# Nanobody substitutions against an AlpA family regulator

The starting design is a 119-residue nanobody (VHH) directed at an AlpA family transcriptional regulator from unclassified Caudoviricetes.

Target sequence: MNPAVQFREQYVTSGEIQRRVGISRSALTQAVQAGKFPAPMDLEERLHIWSRAEVEGNIAAWAKARNQNK

Starting nanobody: EVQLVESGGGLVQPGGSLRLSCAASGRTSDIFLMGWFRQAPGQEREFVALIILFGDRTDYSDSAKGRFTISRDNAKNTVYLQMNSLKPEDTGVYFCAAGDFDDDDKTYWGQGTQVTVSS

Predicted complex (target, then binder):
């Protein structure tokens, strides 16, 4: 057990979303601004994180849609 | 490379309090998370408390909630664990840990500090 494992049990970073969905940082930012993906918590204007419980479904659905269009 | 040094452990009676400190030094710009883990003899190491070093987000194990508080020094890479209402089952070696969100291989551990809660 380590700090990163404990963090990831409750939160998701922008990096994880980008990797799991296969998108760029700008694509994620645009989706948030357009209301197509939930807004992050902005920690000290340096770090964007999301509640895992709140976005896990959105990530899975987006990743599935992208794989169907490949 | 990051070094972590714990202090503040000791012997205390049930119902007492202790404050643990963990000072981080070295390449601390690589650290985004710090936390406390504990291990009793013959048991697995278990999570106690976590703090995200940017912002005020904290998390606690069920056994720590309401009794323990993790905090940090704003200007420094030092975290504290205030432990109140201590019980004999809190006895163990308390380890400070630090790391990154995504790189489990960049996990740093202190040497541990002994906490003993006994009559």
């Amino acid at each position: 057990m380590n700090p990163a494992v404990q963090f990831r049990e409750q939160y998701v970073t922008s990096g994880e979303i980008q990797r799991r969905v296969g998108i760029s940082r700008s694509a994620l930012t645009q989706a948030v601004q357009a209301g197509k993906f939930p807004a992050p918590m902005d920690l000290e204007e340096r770090l964007h994180i999301w509640s895992r419980a709140e976005v896990e479904g959105n990530i899975a659905a987006w990743a599935k849609a992208r794989n169907q269009n490949k | 490379e990051v070094q972590l040094v714990e202090s503040g452990g000791g012997l205390v009676q049930p119902g007492g309090s202790l404050r643990l400190s963990c000072a981080a030094s070295g390449r601390t710009s690589d650290i985004f998370l710090m936390g406390w883990f504990r291990q009793a003899p013959g048991q697995e190491r278990e999570f106690v408390a976590l703090i995200i070093l940017f912002g005020d987000r904290t998390d606690y194990s069920d056994s720590a909630k309401g009794r323990f508080t993790i905090s940090r020094d704003n200007a420094k890479n030092t975290v504290y664990l205030q432990m109140n209402s201590l019980k004999p089952e809190d006895t163990g070696v308390y380890f400070c840990a630090a790391g990154d969100f995504d790189d489990d291989d960049k996990t740093y551990w202190g040497q541990g500090t002994q906490v003993t809660v006994s009559s």

All structures and outcomes here come from computation, not measurement. Numbering runs sequentially along each chain, not by an antibody scheme.

The nanobody's Leu33, Phe37, Leu50 and Ala97 gather around target Pro3, in the N-terminal helix. CDR2 reaches target Tyr11, Met41 and the Glu44 loop, while CDR3 meets target Phe7, Arg8 and Leu47. Each trial alters the baseline, the best design so far. Substituted residues are always the nanobody's.

## Trial 1: Phe54 to Lys

Phe54 in CDR2 rests against target Glu44 and Arg46. The Lys variant is predicted to outperform the starting design and becomes the baseline. Lys54 forms a salt bridge with target Glu45, packs against Glu45 and Leu47, and makes a backbone hydrogen bond with Glu44. A long, positive side chain plausibly suits this acidic loop.

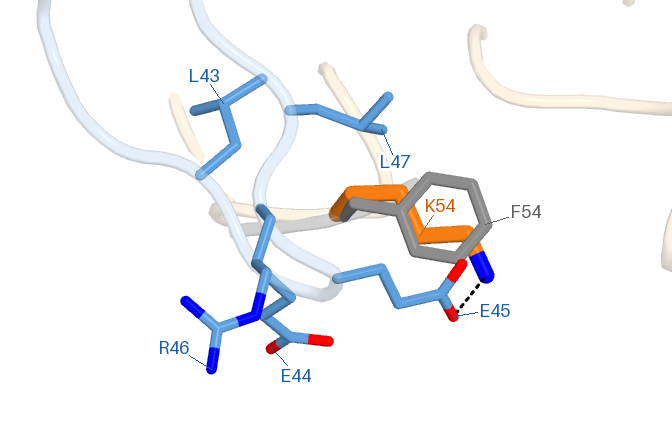
Phe54 to Lys near target Glu44 and Glu45, with the old side chain gray, the new one orange and target residues blue. Each close-up shows one of several predicted models, with close polar atoms joined by dashes; some don't hold up in repeat predictions, and the text doesn't count them.

## Trial 2: Phe101 to Ile

Phe101 in CDR3 contacts target Phe7, Thr13 and Leu47, and its backbone hydrogen-bonds to Arg8. Against the baseline, Ile likely loses on binding and is dropped. It keeps those contacts except Thr13, while nanobody Leu33 picks up target Ala4. The smaller side chain may fill the site less completely.

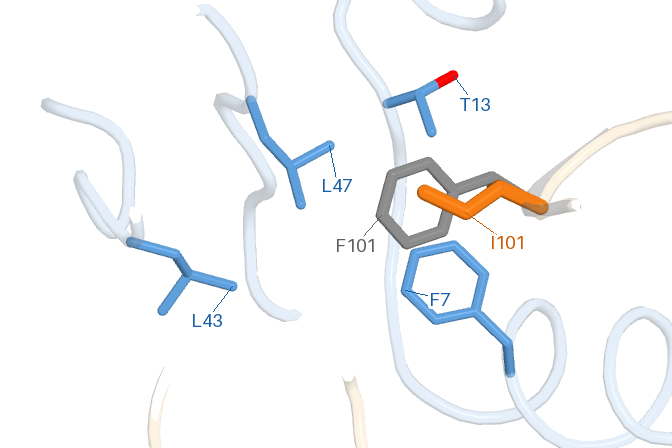
Phe101 to Ile among target Phe7, Thr13 and Leu47.

## Trial 3: Leu50 to Phe, Lys54 to Gln

Leu50 in CDR2 sits on target Pro3, Gln6 and Phe7, and Lys54 pairs with target Glu45. Of the two designs, the baseline is by far the better predicted binder. The variant has no reliable pose, so crowding by the ring and loss of the charge are both only possibilities.

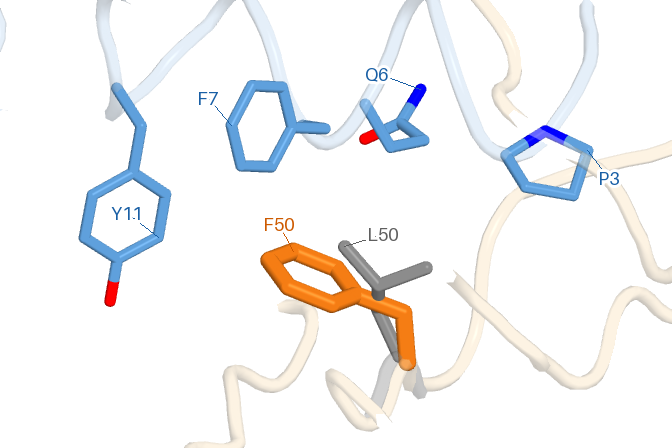
Leu50 to Phe, overlaid on the baseline pose near target Pro3, Gln6 and Phe7.

## Trial 4: Leu50 to Phe, Gly55 to Ile

Leu50 lies against the target helix, while Gly55 in CDR2 only grazes target Leu43. In silico, the pair should lower affinity, and the baseline stays. The complex is too uncertain to assign the loss to either substitution.

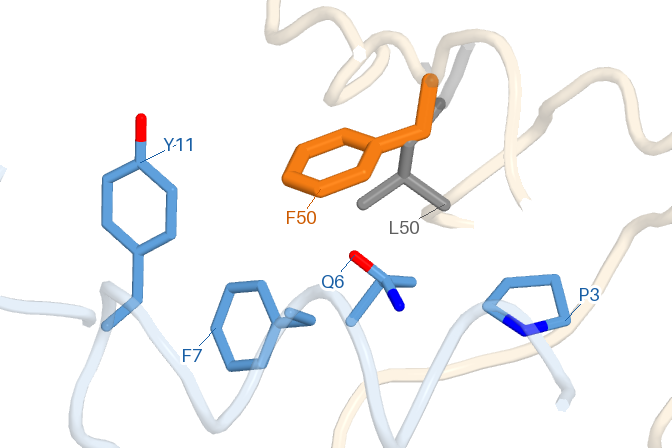
Leu50 to Phe beside target Pro3, Gln6 and Phe7.

## Trial 5: Leu50 to Phe, Phe101 to Ile

Both original residues touch target Phe7. The predicted outcome is a loss of binding, again without a dependable pose, and neither substitution is kept. Ile101 is already unfavorable alone. Phe50 recurs in losing variants, making it suspect, but is never tested by itself.

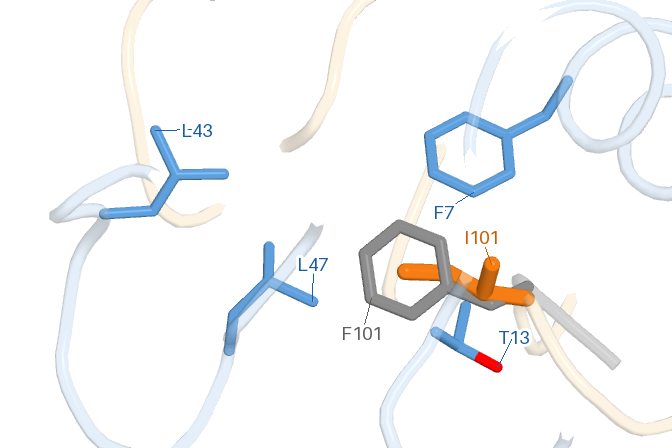
Phe101 to Ile near target Phe7, Thr13 and Leu47.

## Trial 6: Asp102 to Gly

In the baseline, Asp102 in CDR3 hydrogen-bonds to target Thr13. Taken on its own, Gly appears to strongly disfavor predicted binding and is discarded. No clear pose emerges. Glycine removes the carboxylate and may also loosen the loop.

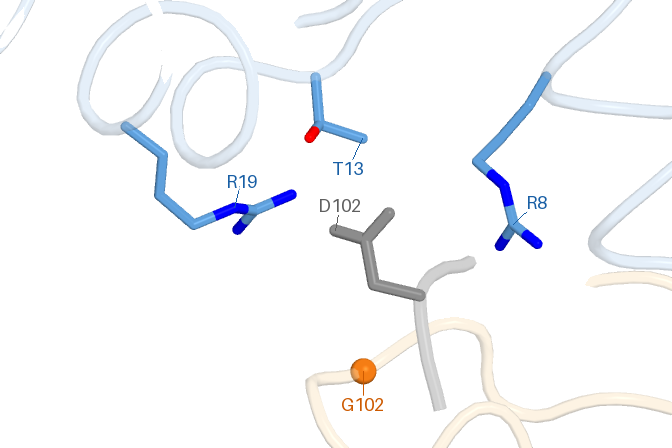
Asp102 to Gly, overlaid on the baseline pose near target Arg8, Thr13 and Arg19.

## Trial 7: Leu33 to Val

Leu33 in CDR1 packs against target Pro3 and Phe7. The Val variant's predicted binding falls far below the baseline's, so Leu stays. The variant cannot be placed reliably, but valine may be too short to reach the helix.

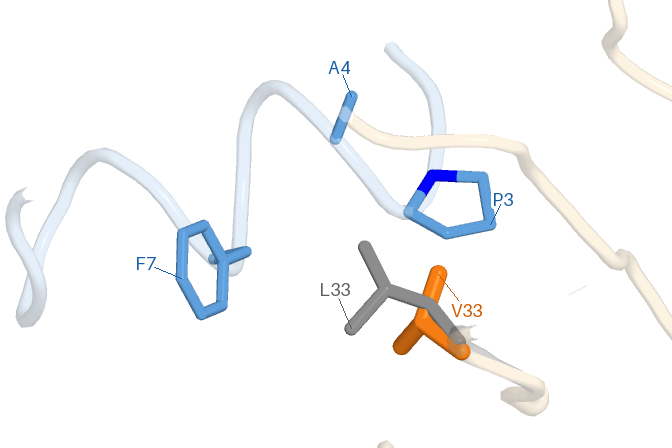
Leu33 to Val, overlaid on the baseline pose near target Pro3, Ala4 and Phe7.

## Trial 8: Arg57 to Thr, Gly99 to Asp

Arg57 in CDR2 leans on target Met41, and Gly99 in CDR3 brushes target Pro3. Against the baseline, the pair likely loses heavily on binding and is dropped. The pose is unresolved. Either the shorter reach at 57 or a charge beside the nonpolar helix face could be responsible.

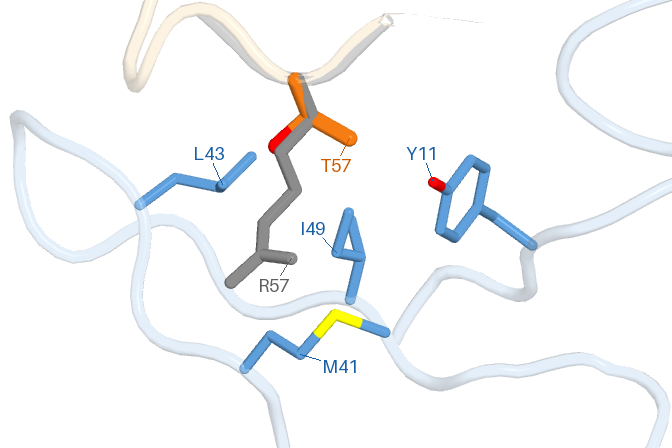
Arg57 to Thr, overlaid on the baseline pose near target Tyr11 and Met41.

## Trial 9: Lys54 to Asn

Lys54 contacts target Glu44, Glu45 and Leu47. Between baseline and variant, the better modelled binder is the baseline. Asn54 still touches Glu44 and Leu47 but loses the salt bridge and backbone hydrogen bond, which probably explains the drop in this pose.

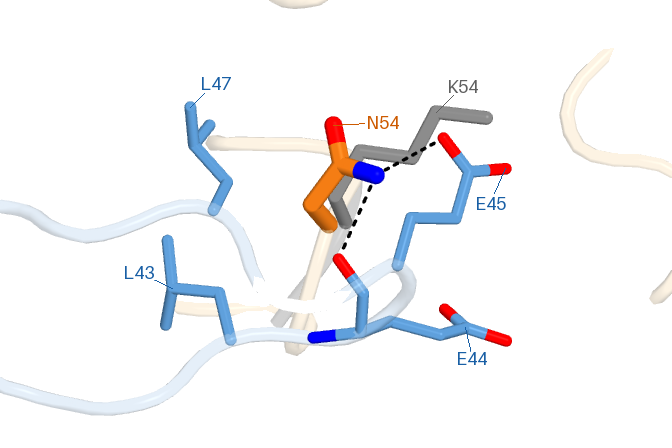
Lys54 to Asn beside target Glu44, Glu45 and Leu47.

## Trial 10: Ala97 to Glu

Ala97, at the base of CDR3, sits against target Pro3. In silico, Glu should lower affinity sharply, and Ala is retained. There is no trustworthy pose, though a larger, charged side chain probably fits poorly against the proline ring.

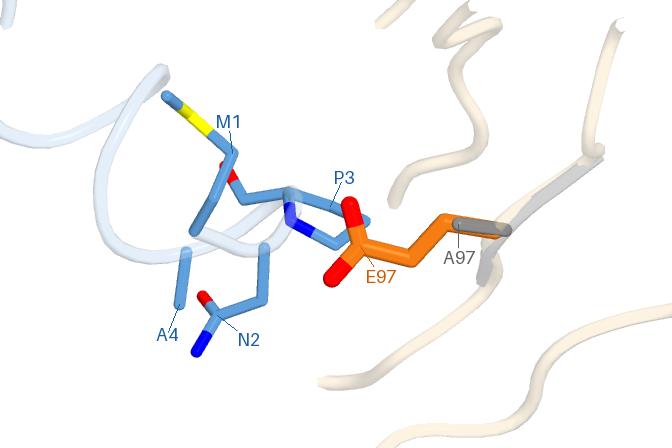
Ala97 to Glu, overlaid on the baseline pose near target Asn2 and Pro3.

## Trial 11: Gly99 to Leu, Asp104 to Leu

In CDR3, Gly99 scarcely meets target Pro3, while Asp104 forms a salt bridge with target Arg8. The predicted outcome is a gain in binding, and both leucines enter the baseline.

Leu99 covers target Pro3, Ala4 and Phe7, whereas Leu104 makes only glancing contacts. The pose also shifts. Nanobody Phe32 gains target Phe7 and Leu43, and the Ser29 backbone hydrogen-bonds to target Arg46. Nanobody Leu33 and Leu50 leave Pro3, and Phe37 leaves Gln6. Added nonpolar packing may outweigh the lost salt bridge, but neither leucine can be credited alone.

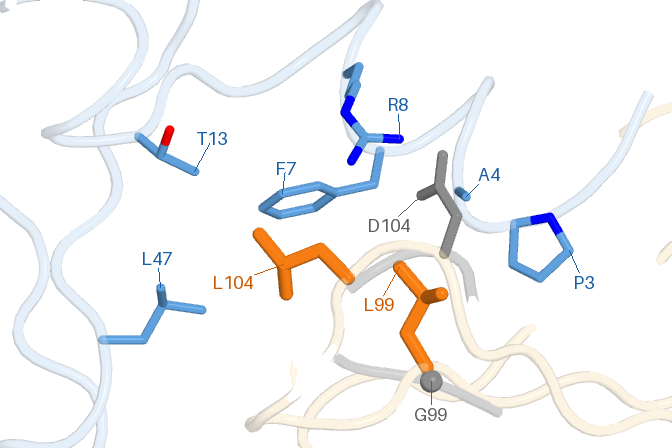
Gly99 to Leu and Asp104 to Leu near target Pro3, Phe7 and Arg8, with the old binder overlaid on the new pose.

## Trial 12: Phe32 to Ser, Lys54 to Pro

Phe32 in CDR1 now contacts target Phe7, Leu43 and Leu47. Lys54 rests on target Leu43 and Glu44, without its earlier salt bridge. Together, the substitutions appear to strongly disfavor predicted binding and are discarded. No dependable pose results. Serine may leave the hydrophobic patch uncovered, and proline may distort CDR2.

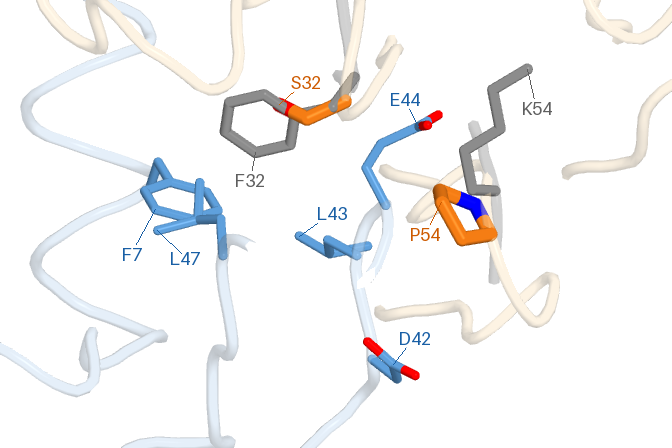
Phe32 to Ser and Lys54 to Pro near target Phe7, Leu43 and Glu44.

## Trial 13: Lys54 to Trp, Leu104 to Phe

Lys54 lies on target Leu43 and Glu44, and Leu104 skims the target around Phe7 and Leu47. The variant is predicted to underperform the baseline by a wide margin and is dropped.

Trp54 adds target Arg46, Phe104 packs against Phe7 and Leu47, and nanobody Asp30 gains a salt bridge with Arg46. However, nanobody Ser29 loses Arg46, Ile52 loses Ile49, and Phe101 loses Leu43. The rings may displace their neighbors, but the contacts do not explain so large a loss.

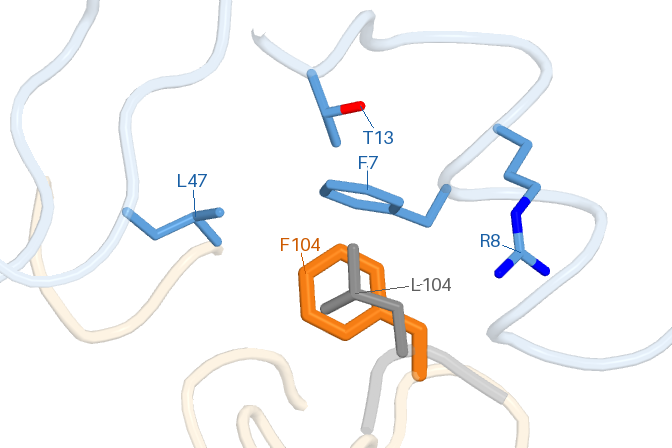
Leu104 to Phe near target Phe7, Arg8 and Leu47.

## Trial 14: Ile52 to Met

Ile52 in CDR2 touches target Tyr11, Leu43 and Ile49. Against the baseline, Met likely loses on binding, so Ile stays. Met52 trades Leu43 for Phe7, and nanobody Leu50 gains target Gln6. Branched isoleucine may fit these strand residues more snugly than flexible methionine.

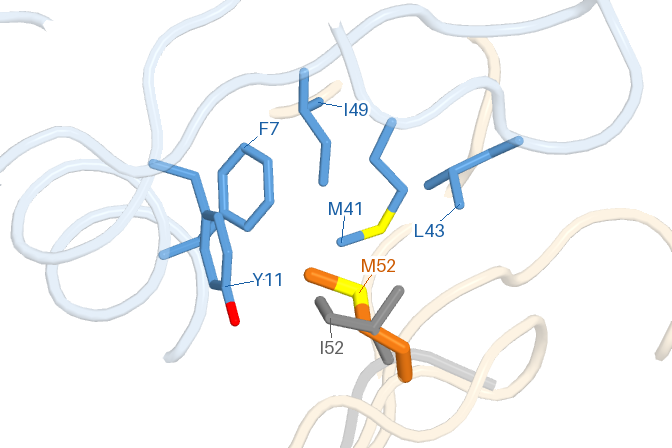
Ile52 to Met among target Phe7, Tyr11, Leu43 and Ile49.

## Trial 15: Leu99 to Lys, Asp105 to Ile

Leu99 covers target Pro3, Ala4 and Phe7, while Asp105 in CDR3 pairs with target Arg8. Of the two designs, the baseline is much the better predicted binder. The variant's placement is uncertain. It puts charge on a nonpolar patch and removes a salt bridge partner, either of which could hurt.

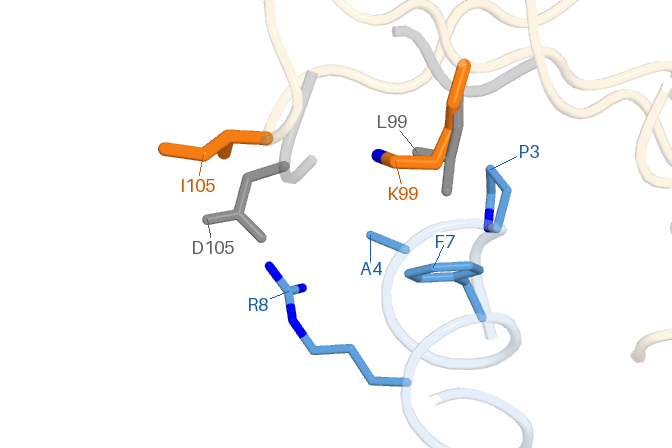
Leu99 to Lys and Asp105 to Ile, overlaid on the baseline pose near target Pro3, Phe7 and Arg8.

## Trial 16: Lys54 to Gln, Gly55 to Ile

Lys54 contacts target Leu43 and Glu44, and Gly55 just reaches target Met41. In silico, the pair should raise affinity substantially, and it joins the baseline.

Gln54 keeps the lysine's contacts, while Ile55 packs against Met41 and Leu43. Nanobody Asp30 gains a salt bridge with target Arg46, and Arg57 a hydrogen bond to target Tyr11. Fuller coverage of the strand probably helps, and the charge at 54 may be dispensable in this pose, though neither substitution is isolated. Each earlier lost alongside Phe50, before the pose shifted, so a losing pair need not condemn both members.

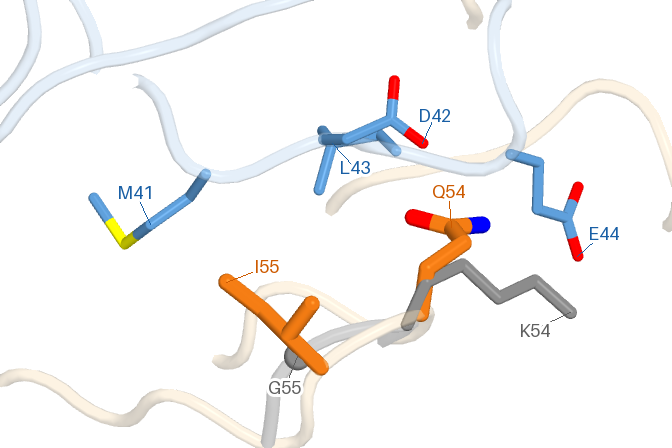
Lys54 to Gln and Gly55 to Ile beside target Met41, Leu43 and Glu44.

## Trial 17: Ile55 to Trp, Arg57 to Tyr

Ile55 rests on target Met41 and Leu43. Arg57 contacts target Met41 and hydrogen-bonds to Tyr11. The predicted outcome is a large loss of binding, and the baseline stands. With no reliable pose, crowding by the rings and loss of the arginine's hydrogen bond remain guesses.

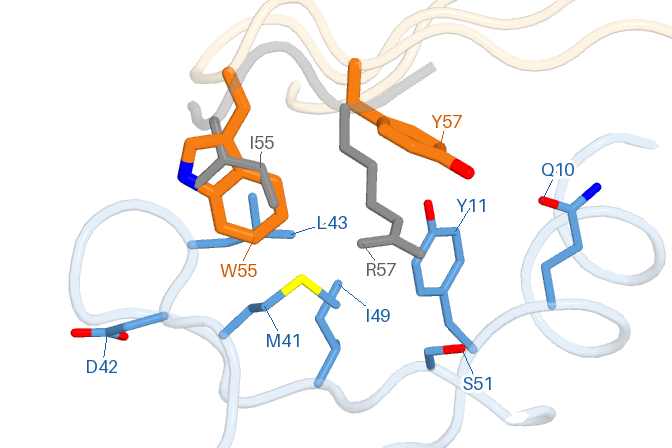
Ile55 to Trp and Arg57 to Tyr near target Tyr11, Met41 and Leu43.

## Trial 18: Ala98 to Pro, Leu104 to Ile

In CDR3, Ala98 grazes target Pro3, and Leu104 packs against target Leu47. Together, the substitutions appear to strongly disfavor predicted binding and are not kept. The pose is unresolved, though proline or a β-branched side chain could reshape the loop.

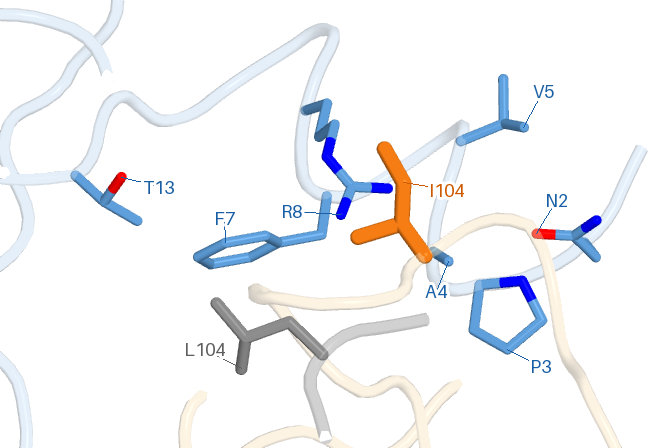
Leu104 to Ile, overlaid on the baseline pose near target Phe7, Arg8 and Thr13.

## Final design

Best sequence overall: EVQLVESGGGLVQPGGSLRLSCAASGRTSDIFLMGWFRQAPGQEREFVALIILQIDRTDYSDSAKGRFTISRDNAKNTVYLQMNSLKPEDTGVYFCAALDFDDLDKTYWGQGTQVTVSS

This design, from trial 16, differs from the start by Phe54 to Gln, Gly55 to Ile, Gly99 to Leu and Asp104 to Leu. It is predicted to bind far better, with a confidently modelled interface.

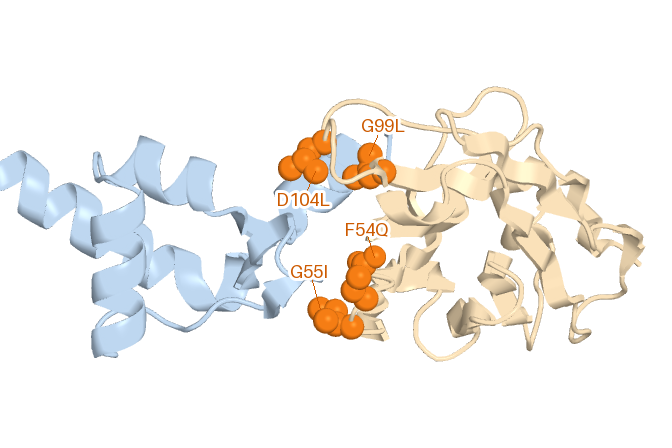
The final complex, with the target pale blue, the nanobody pale orange and the changed side chains as orange spheres.

## What this target wants from a binder

The predictions favor nonpolar coverage of two neighboring surfaces. The target's helix face at Pro3, Ala4 and Phe7 is met by nanobody Leu33, small Ala97 and Leu99, flanked by framework Phe37 and Trp109. The target's strand residues Met41, Leu43 and Leu47 take aromatic Phe32 and Phe101 and aliphatic Ile52, Ile55 and Leu104.

Polar partners complete the modelled interface: nanobody Asp30 and Asp102 with target Arg46, Asp105 with target Arg8, and Arg57 and Asp59 with target Tyr11. Position 54 appears to depend on the pose, with Lys favored while it reaches target Glu45 and Gln accepted afterward.

The predictions argue against shrinking nanobody Leu33 or Phe101, replacing Ile52 with Met, removing the Asp102 side chain, or putting Glu at 97. Evidence from paired substitutions also cautions, less firmly, against charge at 99, proline at 54 or 98, and new aromatic rings at 50, 54, 55, 57 or 104.